Reshaping a minibinder against a Tubby domain protein

The target is a Tubby C-terminal domain-containing protein from Acereae, and the sequence used may be just one domain of it. The site consists mostly of loops, chiefly near the N-terminus.

Target sequence: MENPVWDDGIPMISVVGDNFCVPYGLEMVVKKKIHGFKKVHYDVYDTSGNLLLQVDGNVWKLQKKRVMRDPSGLPLLTMRCKSFKWKKEWTVSPGESPEENVLFKVEESNPLRLKTRLDVFLEDKKSDKKNHSDFHVNGRFNSLSFKVYRGKSAIAQVNHHYSWGSFCKGKENFRVKVHPEVDYSFIMALLVILDEVDN

Starting minibinder, 77 residues: ESVDIEVLAQATIGEHLWLLLRVRFPDGRESIYLVDYNKDTGKYRTAKLPGNAPPLKDAPRFVIRELHRVIRRVAAQ

Co-folded model of the target and the binder:
């Protein structure tokens, strides 16, 4: 076989689950609401208006916790923050389990690296490539200018598309483009964490 | 729906994982495929070798999902 015909595959980035990876570019419509006494809520839709995810949480300084659910109310992820002296670290676990099979950790990046805000570390046995993050997030939530990267490749980014005929209410309604085969629940978890870091 | 993917051989050269796979489709057709997976970028490509099945790029989605699972399993070793 001297000259095989090579076909490029579309890499699948499945962190939470394969069923959150779709074969086309997905645009998430994110609607953030702040309810009453320090409760935060996110609804996430596709562009056809179908509900994809919901995220709820309380903004308690010492015990920041966010739970992501599917449209049926089934818990998918719990994101927990521990304030550490100079940095914040989040652990993200499946379901509502209080312990233990952490899927990934997210750390606030070194302040001297002005572009990068978050570093993401998957909890598989191969992650011991020293301290190289598996993914990183550049930009800021409040400016709606952030991107999620695997190495040098952007895998999701915010589209700040406001027009005169499509006025949205500030930073509480925005769109995120997720590349094909990228786990959109993972991307949304990173956005929730970035929001917490920036506010 | 199920697909049978057997890893016939594997080799790691630099950041590339090379796989030789036998894929048997539910309709009974099968082919041998070569996979070149870059561990650093997560990108991969496939080439069809002898067999009566089509190139993997044309395979149903459940086959592609199983291919990804096999790649991840071997890469994690």
């Amino acid at each position: 076989m001297e000259n095989p015909v090579w076909d490029d595959g579309i890499p699948m980035i499945s962190v939470v689950g394969d069923n959150f990876c779709v074969p086309y570019g997905l645009e998430m419509v994110v609607k953030k609401k702040i309810h009453g006494f320090k409760k935060v809520h996110y609804d996430v839709y596709d562009t056809s208006g179908n509900l994809l995810l919901q995220v709820d949480g309380n903004v308690w300084k010492l015990q920041k916790k966010r739970v992501m659910r599917d449209p049926s109310g089934l818990p998918l992820l719990t994101m927990r923050c521990k304030s550490f002296k100079w940095k914040k670290e989040w652990t993200v676990s499946p379901g509502e389990s209080p312990e233990e099979n952490v899927l990934f950790k997210v750390e606030e990046s070194n302040p001297l690296r002005l572009k990068t805000r978050l570093d993401v570390f998957l909890e598989d046995k191969k992650s011991d490539k020293k301290n190289h993050s598996d993914f990183h997030v550049n930009g800021r939530f409040n400016s709606l200018s952030f991107k999620v990267y695997r190495g040098k490749s952007a895998i999701a980014q915010v589209n700040h598309h406001y027009s005169w005929g499509s006025f949205c209410k500030g930073k509480e309604n925005f769109r995120v483009k997720v590349h094909p085969e990228v786990d959109y629940s993972f991307i949304m978890a990173l956005l929730v964490i970035l929001d917490e870091v920036d506010n | 729906e199920s697909v049978d993917i057997e890893v016939l051989a594997q080799a790691t050269i630099g950041e590339h994982l090379w796989l030789l796979l036998r894929v048997r489709f539910p309709d009974g057709r099968e082919s041998i495929y070569l996979v070149d997976y870059n561990k650093d970028t997560g990108k991969y490509r496939t080439a069809k070798l002898p067999g009566n099945a089509p190139p993997l790029k044309d395979a149903p989605r459940f086959v592609i999902r199983e291919l990804h699972r096999v790649i991840r399993r071997v890469a994690a070793q």

Every structure and binding outcome here comes from computation, and none from experiment.

In the starting model, binder residues W18, L34, D36, R45 and A47 gather around target W6. On the binder's fourth strand, Y44 and T46 form backbone hydrogen bonds with target G9 and D7. The binder's helix sets R61 against target E181, H68 against target M12, and R65 and R69 against target D18. Each trial alters the working design, meaning the best binder so far, and is compared with it.

Trial 1 makes the substitutions Y44D/R45F/L49Y/P50L and ranks far worse. Beforehand, Y44 lies against target G9 and P11, R45 against target W6 and P50 against target M1, while L49 has no steady partner. The variant cannot be placed reliably. Disturbing the fourth strand is a plausible cause, but no substitution can be singled out.

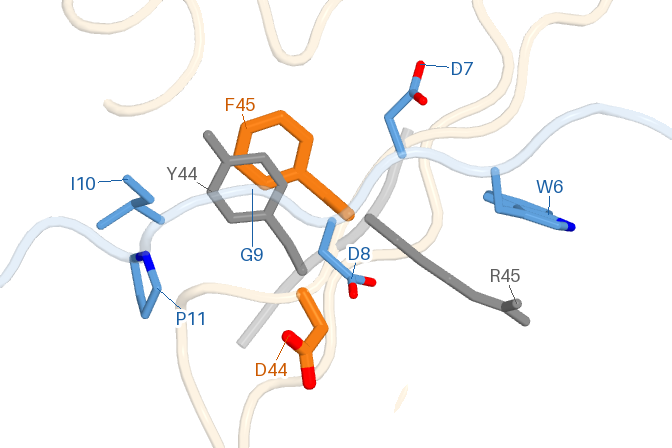
Y44D/R45F overlaid on the earlier pose near target W6, G9 and P11, with old side chains gray, new ones orange and target residues blue. Here and below, any dashes link polar atoms that lie close in one sampled model; the text follows the consensus of the predictions, so the two can differ.

In trial 2, R61N is predicted to bind more weakly. The arginine forms a salt bridge with target E181, hydrogen-bonds to the backbone of target C21 and rests on target V22. Asparagine, which yields no dependable pose, is neutral and probably too short to span these partners.

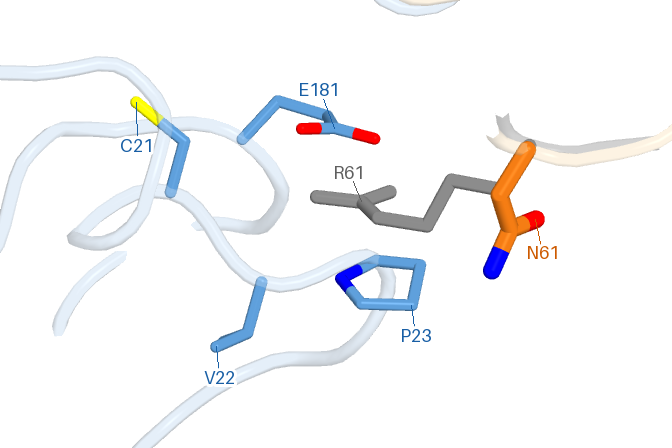
R61N overlaid on the earlier pose, with target C21, V22, P23 and E181.

Trial 3, T41I/A47Y/P50V/R72S, scores below the working design. A47 originally fits against target P4 and W6, and P50 against target M1. T41 only grazes target R150, as R72 does target S14 and D18. Tyrosine may crowd the alanine's space, though the combined changes and an uncertain pose leave that open.

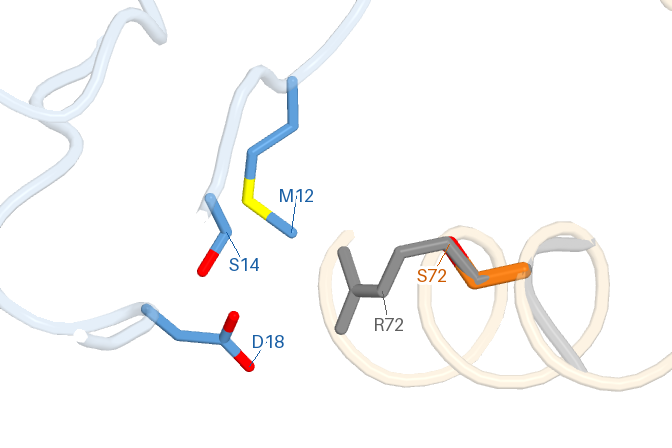
R72S overlaid on the earlier pose, with target M12, S14 and D18.

With L34A, trial 4 comes out far behind in the prediction. The leucine, on the third strand, presses against target W6, and without it the binder finds no convincing position. Alanine likely offers too little hydrophobic surface for the large indole ring.

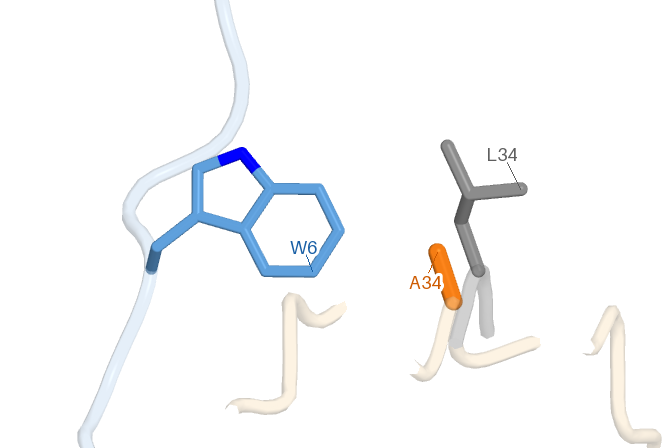
L34A beside target W6.

Trial 5 introduces R45V, which ranks far worse. R45 also lies against target W6, and the variant's placement is unreliable. Arginine can lay its long chain and flat, charged end along an aromatic ring, something a short, branched valine presumably cannot match.

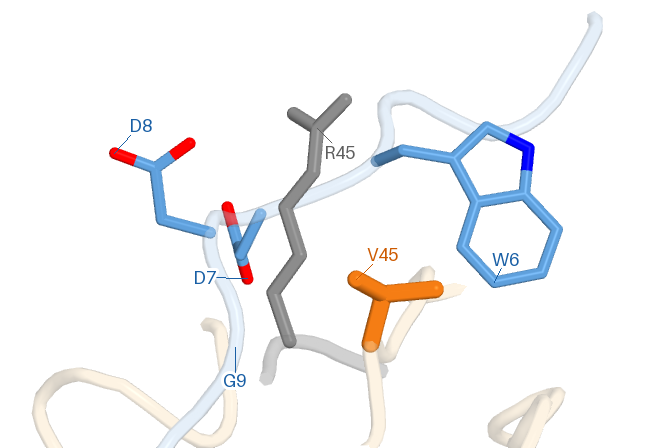
R45V with target W6, D7, D8 and G9.

A47E/A75S, in trial 6, is predicted to bind much more weakly. A47 sits against target P4 and W6, whereas A75, on the helix, has no lasting contact. No clear pose emerges, but the larger, charged side chain at position 47 is the likelier cause.

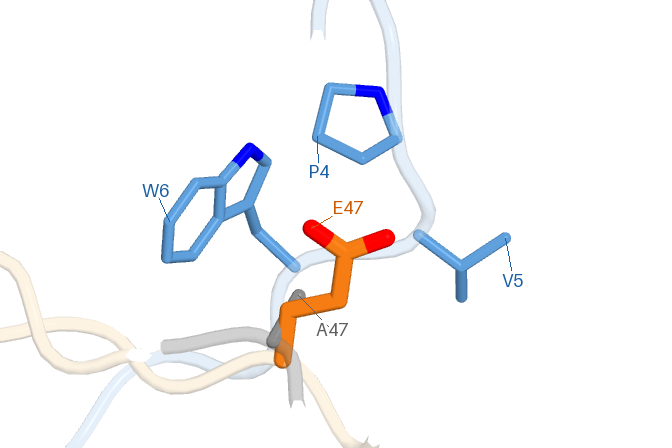
A47E with target P4, V5 and W6.

Trial 7 tests T41D/R61V and scores far below the working design. T41 merely brushes target R150, while R61 holds the salt bridge to target E181, which valine cannot form. That loss may help explain why the binder no longer docks convincingly, although T41D could contribute.

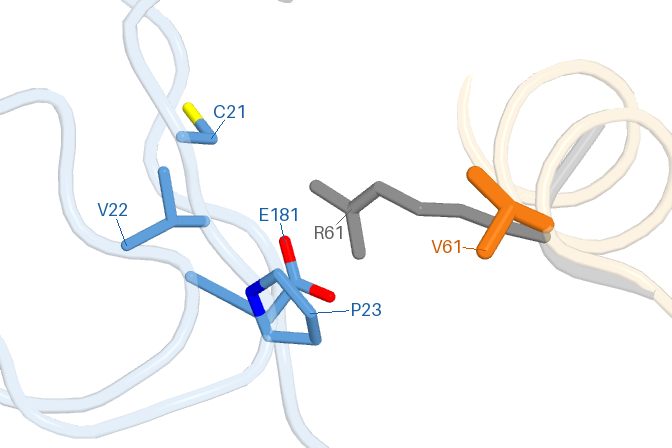
R61V overlaid on the earlier pose, with target C21, V22, P23 and E181.

In trial 8, D36Q/A47R comes out far behind in the prediction. Both original residues touch target W6, and the variant has no trustworthy pose. Tyrosine, glutamate and arginine at position 47 have now all accompanied losses, suggesting limited room, though each came with other changes.

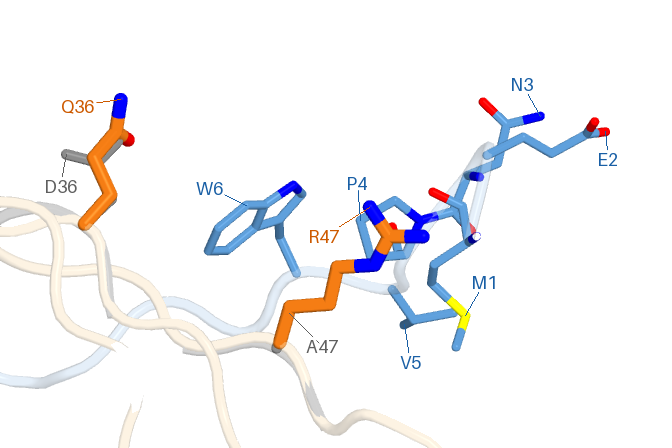
D36Q/A47R overlaid on the earlier pose, with target M1 through W6.

Trial 9, P55N/H68M, ranks better. Loop position 55 only skims target D7, before and after. M68 takes over the histidine's contact with target M12, and a flexible, nonpolar side chain may suit that methionine better, though the substitutions are not tested apart. Elsewhere, the backbone of binder T41 gains a hydrogen bond to target R150, binder K57 gains a salt bridge with target D7, and binder R69 loses its bridge to target D18. Both substitutions enter the working design.

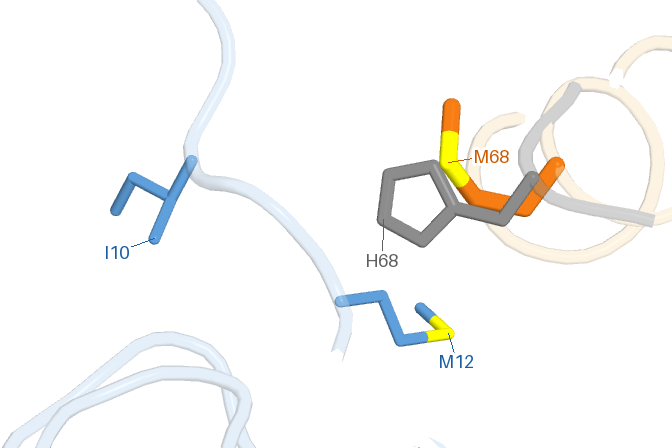
H68M with target I10 and M12.

R65H, in trial 10, is predicted to bind more tightly. In the working design's model, R65 now touches and hydrogen-bonds to target N19. Histidine settles against target D18 instead, and the backbone of binder A76 gains a hydrogen bond to target K126. The shorter side chain may let the helix sit more comfortably. R65H is carried forward.

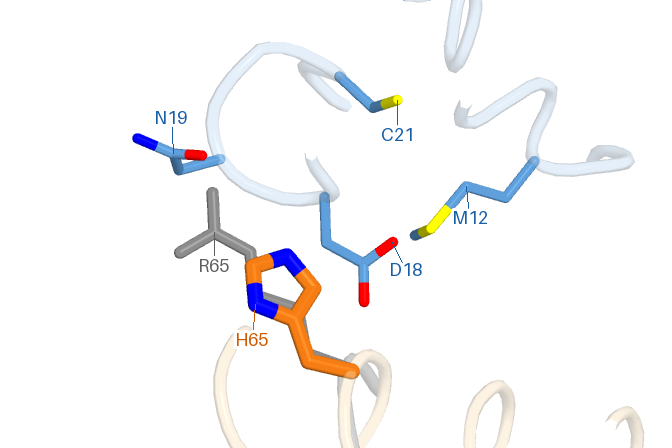
R65H with target M12, D18, N19 and C21.

Trial 11 makes D36A and ranks far worse. The aspartate, on the third strand, borders target W6, and trimming it leaves the pose unresolved. It may help shape the pocket for the ring, but this contact alone does not explain so large a drop.

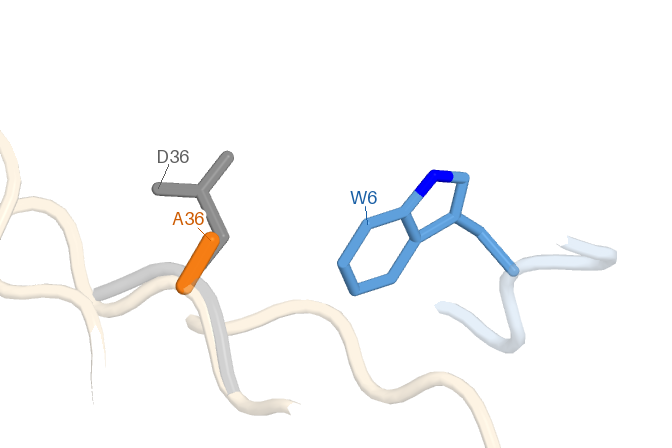
D36A overlaid on the earlier pose, beside target W6.

With R45D, trial 12 scores far below the working design. The arginine's contact with target W6 gives way to an uncertain pose. Aspartate, like valine, is probably too short to cover the ring, and its charge may also repel target D7 and D8.

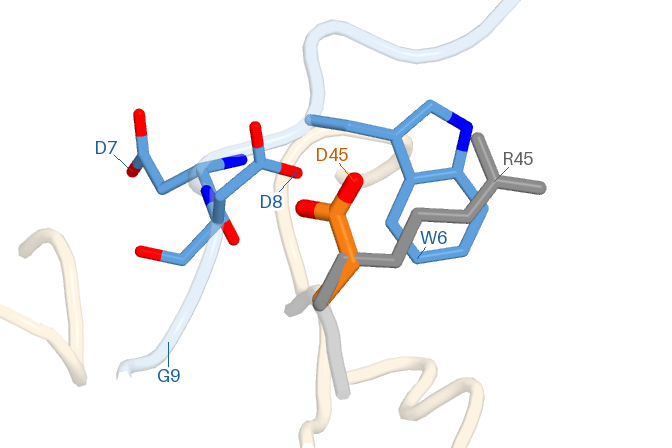
R45D overlaid on the earlier pose, with target W6, D7, D8 and G9.

Trial 13 combines L34I/I64R/H65R/Q77E and is predicted to bind much more weakly. I34 keeps the contact with target W6. Position 64 trades a glancing touch on target M12 for one on target E181, and position 77 loses its faint contact with target K126. R65 meets target M12 and D18, hydrogen-bonding to the latter's backbone, while binder Y44 replaces binder K43 against target P11. These contacts do not readily explain the loss, although H65R undoes an earlier gain.

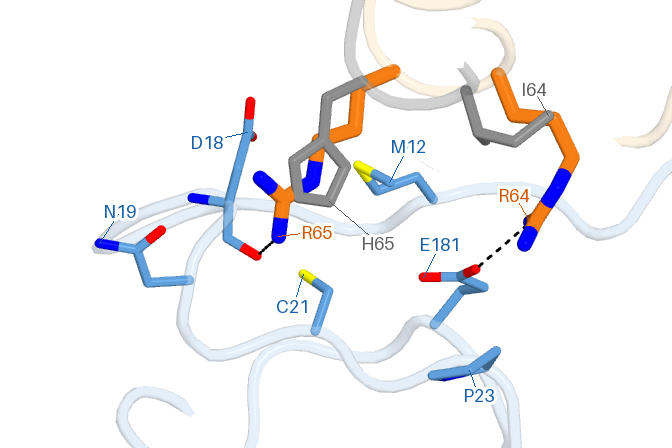
I64R/H65R with target M12, D18 and E181.

In trial 14, N55E ranks about level with the working design. The asparagine hardly reaches target D7, and glutamate puts a like charge near it. An exposed loop can perhaps accommodate that repulsion. The working design keeps N55.

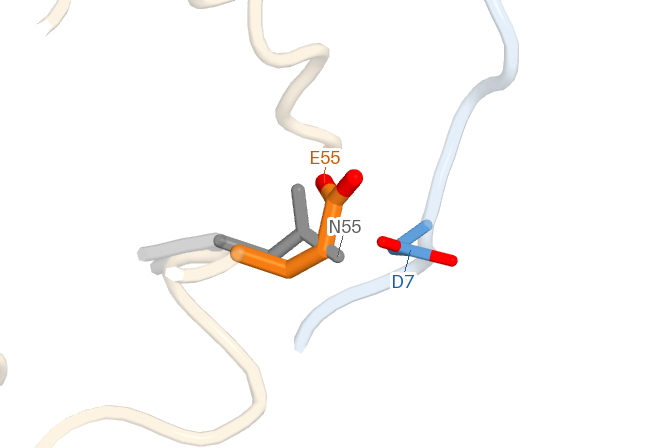
N55E beside target D7.

Trial 15 applies A47E alone, and it comes out far behind in the prediction. Alanine nestles against target P4 and W6, whereas glutamate gives no credible pose. This substitution is therefore damaging by itself, consistent with a tight space that calls for a small side chain.

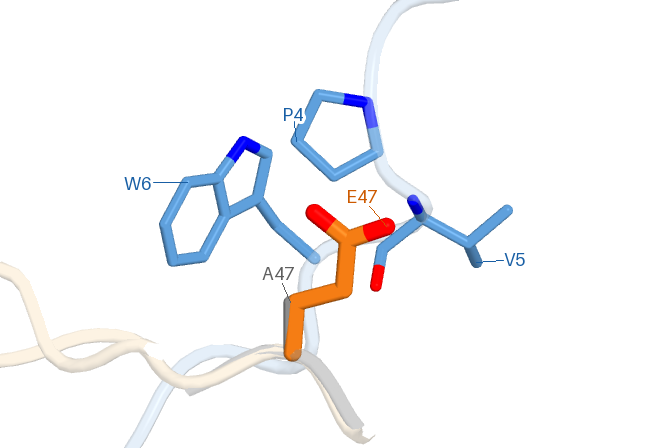
A47E overlaid on the earlier pose, with target P4, V5 and W6.

T41W/K43Q/Y44G/T46H, in trial 16, ranks far worse. In the working design, T41, Y44 and T46 use their backbones to bond with target R150, G9 and D7 respectively, and K43 leans on target P11. The variant cannot be positioned with confidence. Backbone bonds depend on a strand holding its shape, so replacing strand-favoring tyrosine and threonine may loosen the pairing, though the individual effects are unknown.

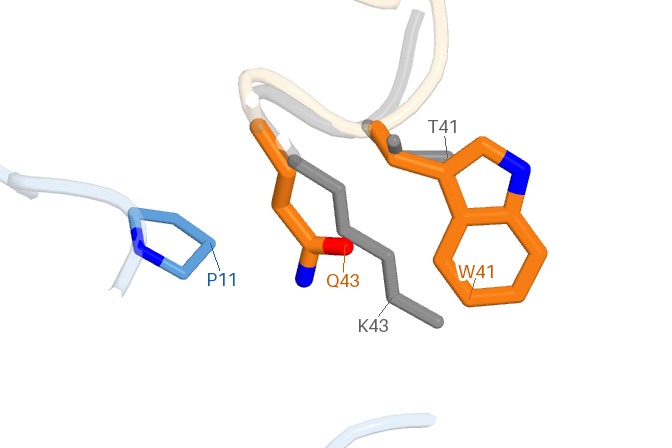
T41W/K43Q overlaid on the earlier pose, beside target P11.

Trial 17 combines Q10R/L34I/I64Y/H65L and is predicted to bind more tightly. Binder position 10 has no steady contact either way, and I34 stays against target W6. Where I64 scarcely reaches target M12, Y64 hydrogen-bonds to the backbone of target I10 and M12 and lies against target M12 and E181. L65 gives up the histidine's contact with target D18 and just brushes target M12. Binder Y44 replaces binder K43 against target P11, and binder A76 loses its bond to target K126. Tyrosine, with a ring for packing and a hydroxyl for bonding, is a plausible contributor, but no variant isolates it. All four substitutions are kept.

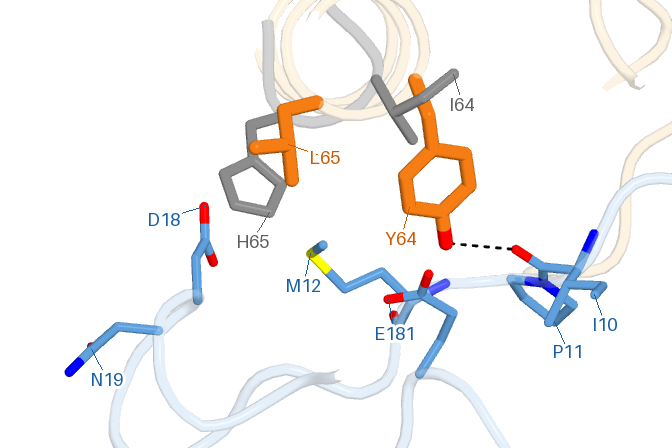
I64Y/H65L with target I10, M12, D18 and E181.

The best design overall carries Q10R/L34I/P55N/I64Y/R65L/H68M. It ranks far better than the start, and its interface is predicted with confidence.

Final sequence: ESVDIEVLARATIGEHLWLLLRVRFPDGRESIYIVDYNKDTGKYRTAKLPGNAPNLKDAPRFVYLELMRVIRRVAAQ

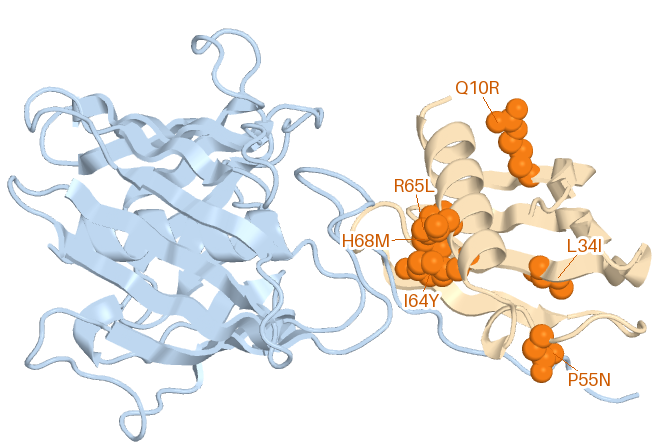
The whole final complex, with the target pale blue, the binder pale orange and side chains that differ from the start as orange spheres.

The predictions favor a binder that encloses target W6 and pairs with the backbone just beyond it. On the binder, that means aromatic W18, leucine or isoleucine at 34, a long arginine at 45 and a small alanine at 47, with Y44 and T46 bonding to target G9 and D7. Binder D36 is also worth keeping, although it is not among the final model's main contacts.

Along the helix, the predictions favor arginine at 61 for target E181, and uncharged side chains around target M12, namely Y64, L65 and M68 in the best design. There, binder R72 also forms a salt bridge with target D18. Loop position 55 appears tolerant. The changes to avoid are shortening the side chains around target W6, enlarging position 47, disrupting the fourth strand and removing the arginine at 61.